# Nanobody replacements against an SH3 domain-containing protein

The target is an SH3 domain-containing protein from the DPANN group, and the binder is a nanobody; each chain is numbered sequentially as shown.

Target sequence: MKLREIVLGESDERKRETILNYTGRQVILKDEHYEWCHGTLQGEEEGYMDSYMLKIEDAIRERRLYYHDLQQLLIIRSK

Starting nanobody, the first current lead: QVQLVESGGGLVQAGGSLRLSCAASGSISDDYSMGWYRQAPGKQRDFLAVIITEDIISYADSVKGRFTISRDNAKNTAYLQMNSLKVEDTAVYYCAAQNLLNARLVYWGQGTQVTVSS

A model of the two together, with the target as the first chain:
């Protein structure tokens, strides 16, 4: 297995534009608390006051993460 | 298919330590993450720790600083070192192996009971 880092922009809008291109892919994401999660990128959903949250399905549940919390995106590729 | 077997659970007094092992019967390549979860009676299964690669490790806030996950790929085994145990840590502890190329491919162990007494 091989990891490729995808450069994220600094704004929520730039992050959103970049990350959603990988909908359906296996991803590893790092949030602002330096926690890693791995899962299938499911897309996004509308949150409070027309905000948007990224949806990721991991081993036990679907997680929702705000774009401003995301620090790194890694894409998992076969070798 | 991969089978996972947890061991090392038991009864321990609060403040004590336990080390859990998760032995895989099939080949677990570096294409799998290894994780630890727990489930107390009447509660949902909770995430504790995951080792995705040698350099990518994550912990739940409730166990940071007390629990340490590791793996030995040569032995097909993951470990959870649990220190400073609390009564609230009482649960069945599960290990899981999740395929990094397909997150829906998850193998679970049968669990090992950890009971922390005051």
């Amino acid at each position: 297995m091989k990891l490729r880092e995808i450069v994220l922009g600094e704004s929520d809008e730039r992050k959103r534009e970049t990350i959603l291109n990988y909908t359906g892919r296996q991803v590893i994401l790092k949030d602002e608390h330096y926690e890693w999660c791995h899962g299938t990128l499911q897309g996004e959903e509308e949150g409070y006051m027309d905000s948007y949250m990224l949806k990721i399905e991991d081993a036990i549940r679907e997680r929702r993460l705000y774009y401003h919390d995301l620090q790194q995106l890694l894409i998992i590729r076969s070798k | 298919q991969v089978q996972l077997v947890e061991s090392g659970g038991g009864l321990v007094q609060a403040g004590g330590s336990l080390r859990l092992s998760c032995a895989a019967s099939g080949s677990i390549s570096d294409d799998y993450s290894m994780g630890w979860y727990r489930q107390a009676p009447g509660k949902q299964r909770d995430f504790l720790a995951v080792i995705i690669t040698e350099d990518i490790i994550s912990y739940a806030d409730s166990v940071k600083g007390r629990f340490t996950i590791s793996r030995d790929n040569a032995k097909n085994t993951a470990y959870l070192q649990m220190n400073s145990l609390k009564v609230e840590d009482t649960a069945v502890y599960y290990c899981a192996a999740q395929n990094l190329l397909n997150a829906r491919l998850v193998y679970w162990g049968q669990g090992t009971q950890v009971t922390v007494s005051s």

Every structure, and every statement that one design binds better or worse than another, comes from computation and not from the laboratory.

## Candidate 1: D31N, L100Y, A103R

With D31N in CDR1 and L100Y and A103R in CDR3, the candidate is expected to be a weaker binder than the starting design, which remains the current lead. In the lead, the binder's D31 hydrogen-bonds to the backbone of the target's M1 and rests against it, L100 packs against the target's H38 and I76, and A103 sits against G39 while its backbone hydrogen-bonds to Q26. The model cannot place the new side chains reliably. One plausible factor is the charge that A103R brings to a spot where a small nonpolar side chain sat, but the three replacements are not separated.

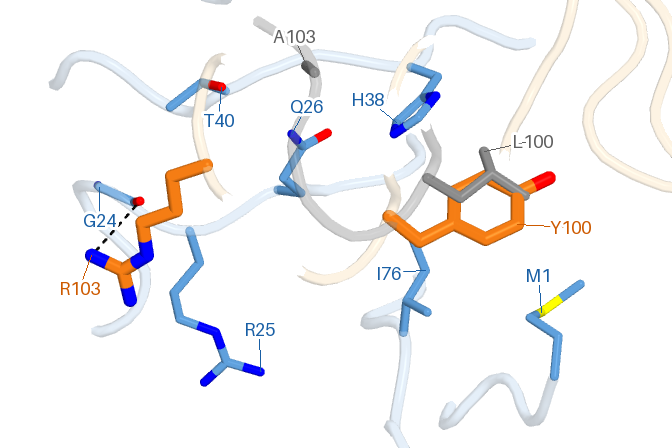
Close-up of L100Y and A103R with target residues M1, G24, R25, Q26, H38, T40 and I76; the old side chain is gray, the new one orange and the target's residues blue. These views use one predicted model apiece and draw its polar contacts as dashes; the text goes by what most predictions agree on, which may be fewer bonds.

## Candidate 2: I52A, L100V

I52A in CDR2 and L100V in CDR3 both shorten nonpolar side chains. Predicted affinity falls a long way, and the current lead is unchanged. The lead's I52 packs on the target's I28, and its L100 on H38 and I76; neither A52 nor V100 is placed with confidence. Lost nonpolar surface is a reasonable inference, though this candidate alone cannot say which position matters more.

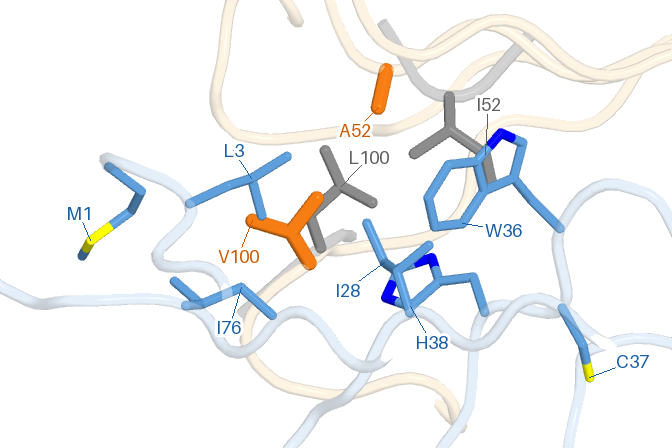
Close-up of I52A and L100V with target residues M1, L3, I28, W36, C37, H38 and I76.

## Candidate 3: S58G, Y59L, L100V

Here S58G and Y59L alter CDR2 while L100V returns in CDR3. The candidate is predicted to bind about as well as the current lead, which therefore stays. S58 had hydrogen-bonded to the backbone of the target's W36 and packed on that residue; G58 only grazes E35 and W36. Y59 had little contact with E35, and L59 has little with H33, Y34 and E35. V100 still packs on H38 and I76 and adds M1, perhaps because valine remains nonpolar. Elsewhere, the binder's S33 gains a hydrogen bond to H38, while D30 loses its salt bridge with K79. L100V is thus tolerated in this setting, which shifts suspicion for the previous drop toward I52A without proving it.

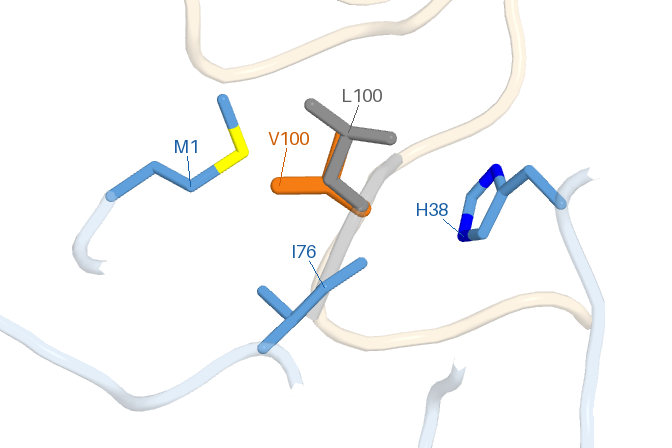
Close-up of L100V with target residues M1, H38 and I76.

## Candidate 4: T53L, I56V, I57S

All three replacements, T53L, I56V and I57S, fall in CDR2. The result is inferior by the score, so the lead does not change. In the lead, I56 packs on the target's W36, I57 makes slight contact with the same residue, and T53 lies at the edge of M1 and L3. None of the new side chains has a dependable modelled position. The shorter V56 and the polar S57 may both weaken the nonpolar contact with W36, but their shares cannot be told apart.

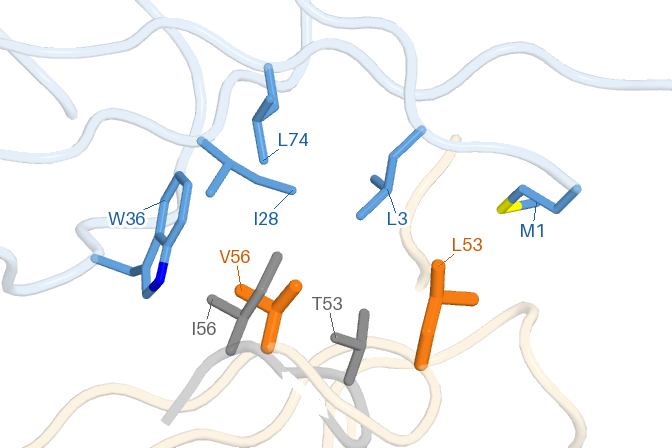
Close-up of T53L and I56V with target residues M1, L3, I28, W36 and L74.

## Candidate 5: I52T, I57L, V106Q

This candidate combines I52T and I57L in CDR2 with V106Q in CDR3, and it is predicted to bind worse than the current lead, which is kept. Before the change, I52 packs on the target's I28, V106 packs on A59, and I57 has only a light contact with W36. Afterward the interface is not modelled with confidence. T52 and Q106 each put a polar side chain where a nonpolar one met a nonpolar target residue, a likely mismatch.

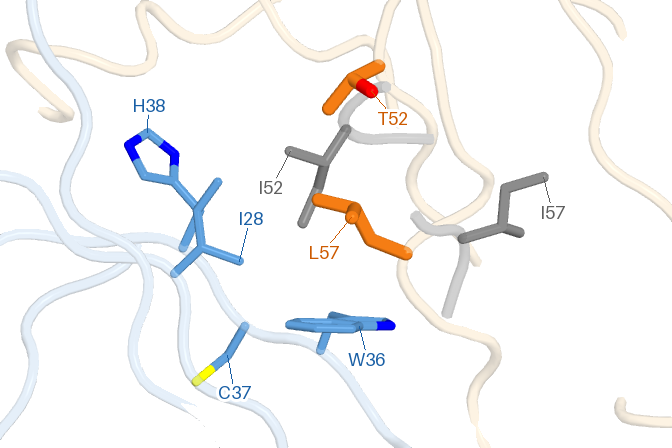
Close-up of I52T and I57L with target residues I28, W36, C37 and H38, the variant laid onto the earlier design's pose.

## Candidate 6: D31Y, S58K, N99T

D31Y in CDR1, S58K in CDR2 and N99T in CDR3 touch all three loops. Predicted affinity falls sharply, leaving the lead in place. The lead's D31 hydrogen-bonds to the backbone of the target's M1, S58 does the same at W36, and N99 has a slight contact with H38. The new arrangement is too uncertain to read contacts from, so they do not explain which replacement is responsible.

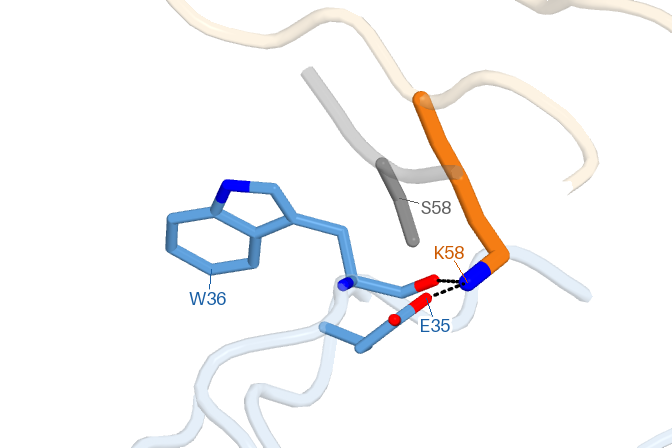
Close-up of S58K with target residues E35 and W36.

## Candidate 7: I52A, S58G, L100E

I52A and S58G in CDR2 are joined by L100E in CDR3. This is expected to be a far weaker binder, and the starting design is still the lead. I52 loses its established packing on the target's I28, S58 its link to W36, and L100 its packing on H38 and I76, with no trustworthy placement to replace them. L100E puts a negative charge where a nonpolar side chain faced I76, which probably hurts. S58G was tolerated in an earlier combination, so it is the less obvious suspect.

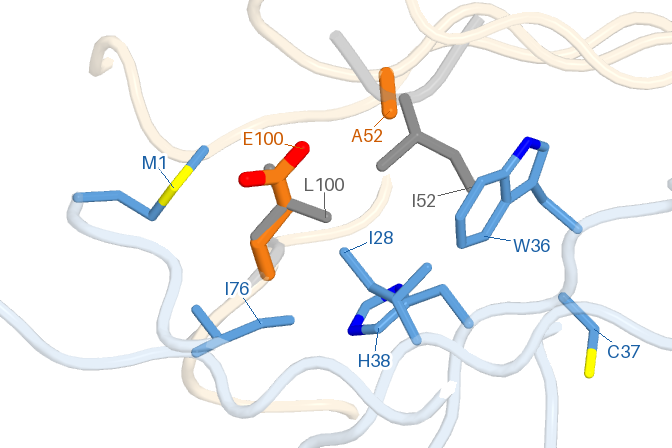
Close-up of I52A and L100E with target residues M1, I28, W36, C37, H38 and I76, the variant laid onto the earlier design's pose.

## Candidate 8: N99P, A103F

Two neighboring parts of CDR3 change, through N99P and A103F. The candidate is far superior by the score and becomes the current lead. A103 had packed only on the target's G39; F103 packs on Q26, I28, H38, G39 and I76 and keeps the backbone hydrogen bond to Q26. The large nonpolar ring probably suits this mixed but largely uncharged surface. P99 has no steady contact with the target, so its share is unclear. The binder's S33 now hydrogen-bonds to H38 and packs on it, and Y37 packs on A59. These gains accompany the loss of the D30 salt bridge with K79 and of L100's packing on H38.

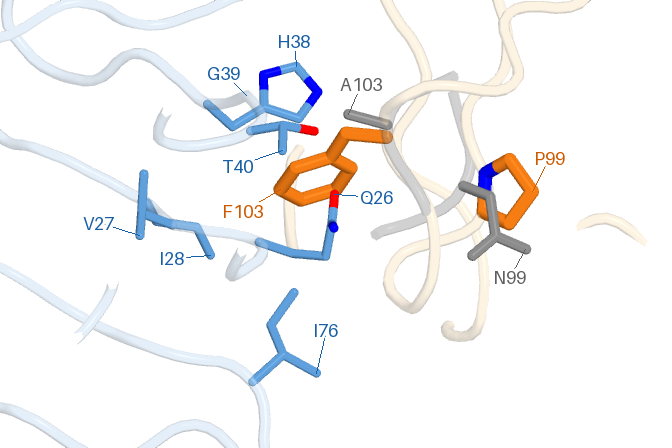
Close-up of N99P and A103F with target residues Q26, V27, I28, H38, G39, T40 and I76.

## Candidate 9: I57T, Q98E, L101E

I57T changes CDR2, and Q98E and L101E add two acids to CDR3. Predicted affinity drops far below that of the current lead, which is retained. In that lead, Q98 hydrogen-bonds to the target's H38, L101 packs on M1 and S78, and I57 lightly contacts E35 and W36. No confident replacement contacts emerge. The added negative charge, close to the target's acidic D58, is a possible cause.

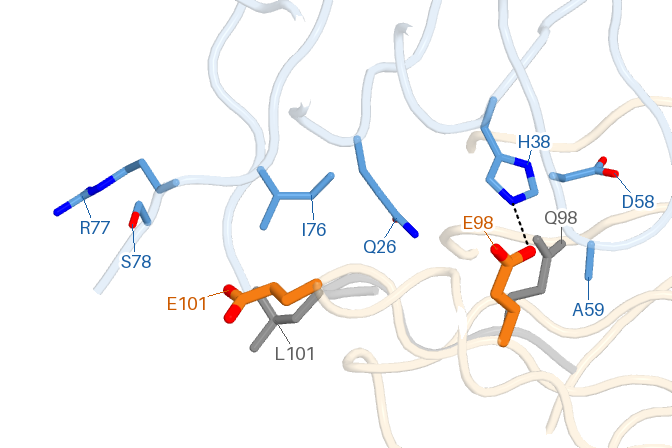
Close-up of Q98E and L101E with target residues Q26, H38, D58, A59, I76, R77 and S78.

## Candidate 10: I57M, Q98N, F103S

With I57M in CDR2 and Q98N and F103S in CDR3, the candidate is predicted to bind worse, and the lead stands. F103 had packed on five target residues and hydrogen-bonded through its backbone to Q26; S103 merely skirts G24, Q26 and T40. N98 packs on H38 but lacks the hydrogen bond that Q98 made, and M57 still has only a faint contact with W36. A new backbone hydrogen bond from P99 to H38 and renewed packing of L100 on H38 do not make up the difference. Loss of the phenylalanine's nonpolar surface is the likeliest reason.

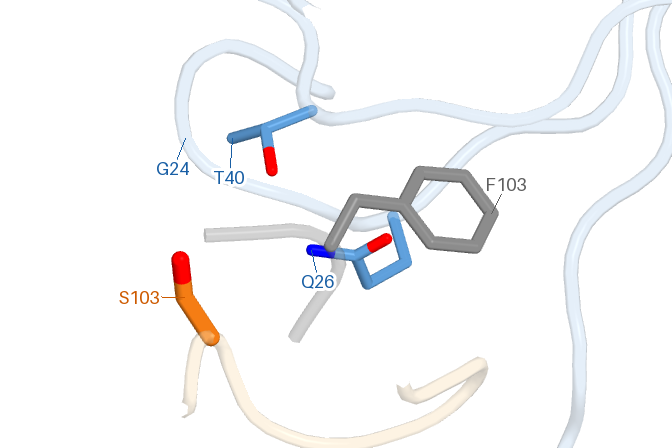
Close-up of F103S with target residues G24, Q26 and T40, the old binder laid onto the new pose.

## Candidate 11: D31V, S33T, L101T

D31V and S33T alter CDR1, and L101T alters CDR3. By the score this is far inferior to the current lead, which carries on. V31 does gain packing on the target's M1. T33, however, keeps S33's packing on H38 without its hydrogen bond, and T101 has only weak contact with Q26 and S78 where L101 packed on M1 and S78. The unchanged Q98 loses its hydrogen bond to H38, and F103 loses both its backbone hydrogen bond to Q26 and its packing on I76. The loss of these polar links plausibly outweighs the gain at M1.

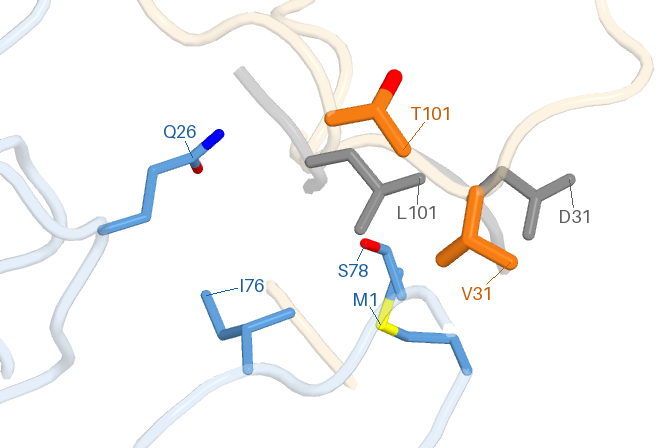
Close-up of D31V and L101T with target residues M1, Q26, I76 and S78.

## Candidate 12: S33L, L100Y, V106A

S33L in CDR1 is combined with L100Y and V106A in CDR3. Predicted affinity rises plainly, and this design is the new current lead. L33 gives up the hydrogen bond of S33 but still packs on the target's H38. Y100 keeps the contacts of L100 with M1 and I76, while A106 packs on I60 instead of A59. Around them, the binder's F47 packs on R61, Q98 adds a hydrogen bond to D58, and F103 also packs on D58; Y37 and R45 lose some contacts. The extra polar link to D58 may contribute, but no single replacement can be credited.

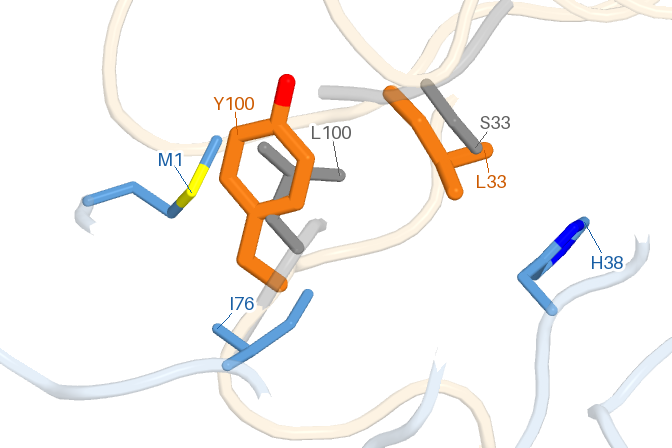
Close-up of S33L and L100Y with target residues M1, H38 and I76.

## Candidate 13: L101S, N102D, L105K

Three CDR3 positions change together: L101S, N102D and L105K. The design is predicted to bind better and takes over as the current lead. Its contacts do not explain why. S101 and D102 have only marginal contact with the target's Q26, with D102 also near T40, and K105 barely meets A59, much as L105 did. Meanwhile, S58 loses its hydrogen bond to the backbone of W36 and its packing there, evidently without preventing the overall gain.

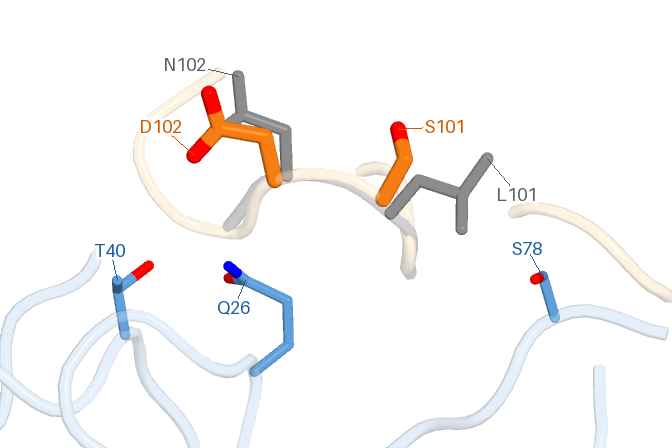
Close-up of L101S and N102D with target residues Q26, T40 and S78.

## Candidate 14: I52T, F103G

I52T in CDR2 and F103G in CDR3 give a candidate expected to be a much weaker binder; the current lead is unaffected. In the lead, I52 packs on the target's I28 and H38. F103 packs on Q26, H38, G39, D58 and I76, and its backbone hydrogen-bonds to Q26 and A59. The variant's interface cannot be modelled reliably. Glycine has no side chain to replace the ring, so lost contact area is a natural inference, with I52T a possible second cause.

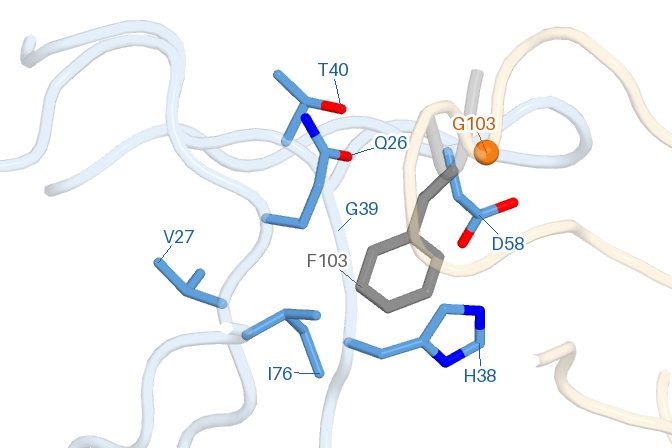
Close-up of F103G with target residues Q26, V27, H38, G39, T40, D58 and I76, the variant laid onto the earlier design's pose.

## Candidate 15: I56A, Q98Y, R104D

I56A shortens a CDR2 side chain, while Q98Y and R104D change CDR3. Predicted binding is far worse, and the lead is kept. A56 holds on to the target's W36 but loses I28. Y98 packs on H38, D58 and A59, yet both hydrogen bonds made by Q98, to H38 and D58, disappear. R104 had packed on T40 and E57; D104 is left with weak contacts there and near D58 and A59. Placing an acid beside the target's acidic E57 and D58 probably creates repulsion.

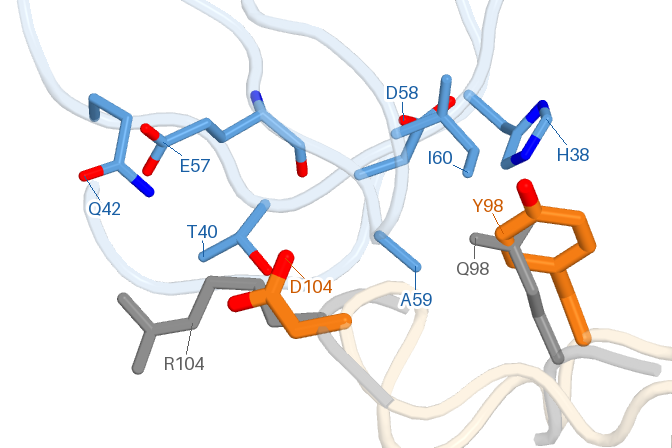
Close-up of Q98Y and R104D with target residues H38, T40, Q42, E57, D58, A59 and I60.

## Candidate 16: T53Y, Y100P, R104T

T53Y lies in CDR2, and Y100P and R104T in CDR3. The candidate is inferior by the score, so the current lead persists. Y53 gains packing on the target's K2 and L3, but P100 keeps only I76 and loses M1, and T104 keeps E57 and loses T40. A new salt bridge between the binder's D46 and the target's R61 does not offset the changes. Removing R104's positive charge beside E57 is one likely contributor.

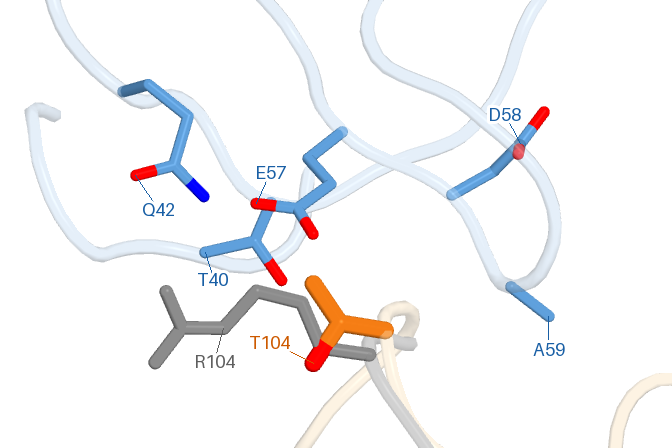
Close-up of R104T with target residues T40, Q42, E57, D58 and A59.

## Candidate 17: I57T, Y100L, A106V

I57T in CDR2 accompanies Y100L and A106V in CDR3. It is predicted to bind far worse than the current lead, which remains. L100 packs on the target's M1 and I76 just as Y100 did, V106 gains packing on A59, and S58 regains its contacts with W36. Against that, I56 loses I28, and both Q98 and F103 lose their packing on D58. This lost packing may matter, but the contacts do not settle the cause or explain the size of the drop.

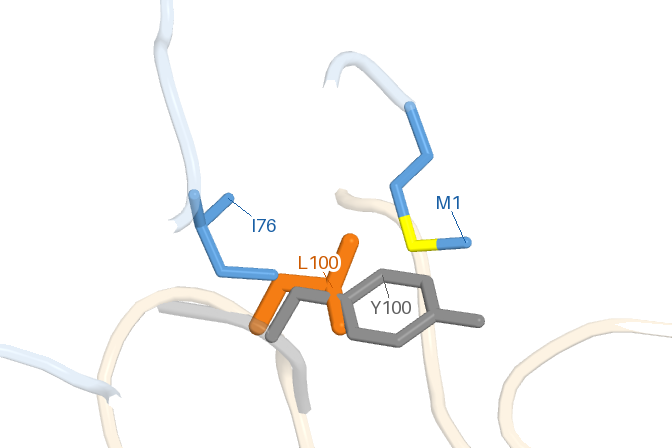
Close-up of Y100L with target residues M1 and I76.

## The overall best design

The best design is the lead established by L101S, N102D and L105K. It also carries N99P, A103F, S33L, L100Y and V106A, and is predicted to bind far better than the starting nanobody.

Final nanobody: QVQLVESGGGLVQAGGSLRLSCAASGSISDDYLMGWYRQAPGKQRDFLAVIITEDIISYADSVKGRFTISRDNAKNTAYLQMNSLKVEDTAVYYCAAQPYSDFRKAYWGQGTQVTVSS

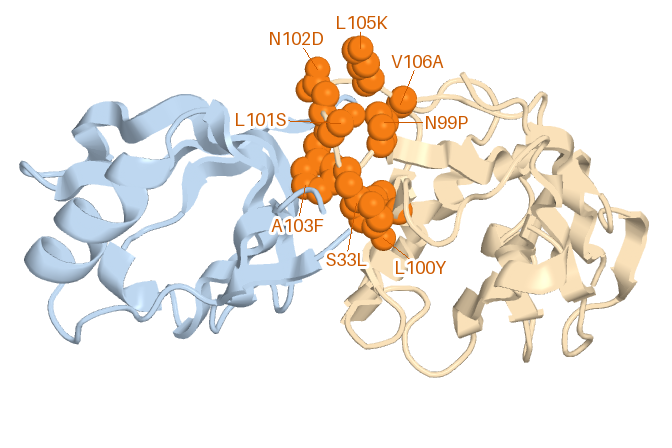
The whole final complex, with the target pale blue, the binder pale orange and the side chains that differ from the start shown as orange spheres.

## What this target favors in a binder

The predictions most consistently favor a large aromatic side chain at binder position 103. Phenylalanine there covers the target's Q26, H38, G39, D58 and I76, while arginine, serine and glycine all appear in weaker candidates. Nonpolar bulk is also favored in CDR2: I52 meets I28 and H38, and I56 meets I28 and W36. Every shorter or more polar replacement tried at these two positions belongs to a weaker candidate, though always alongside other changes.

Position 98 favors glutamine, which hydrogen-bonds to H38 and D58; glutamate, asparagine and tyrosine all accompany losses. Position 104 favors a positive charge near E57, and an acid there is best avoided. K64, never varied, forms a salt bridge with E35 in the final model.

Other positions depend more on their surroundings. Position 33 accepts leucine against H38. Position 100 favors a side chain that reaches M1 and I76, with tyrosine in the best design, but tyrosine also appears in a weaker candidate and valine in one that matches its lead. Glutamate at 100 is a poor prospect. The contact of S58 with W36 seems dispensable, and the benefits of P99, S101, D102, K105 and A106 remain unassigned because they arrived in combinations.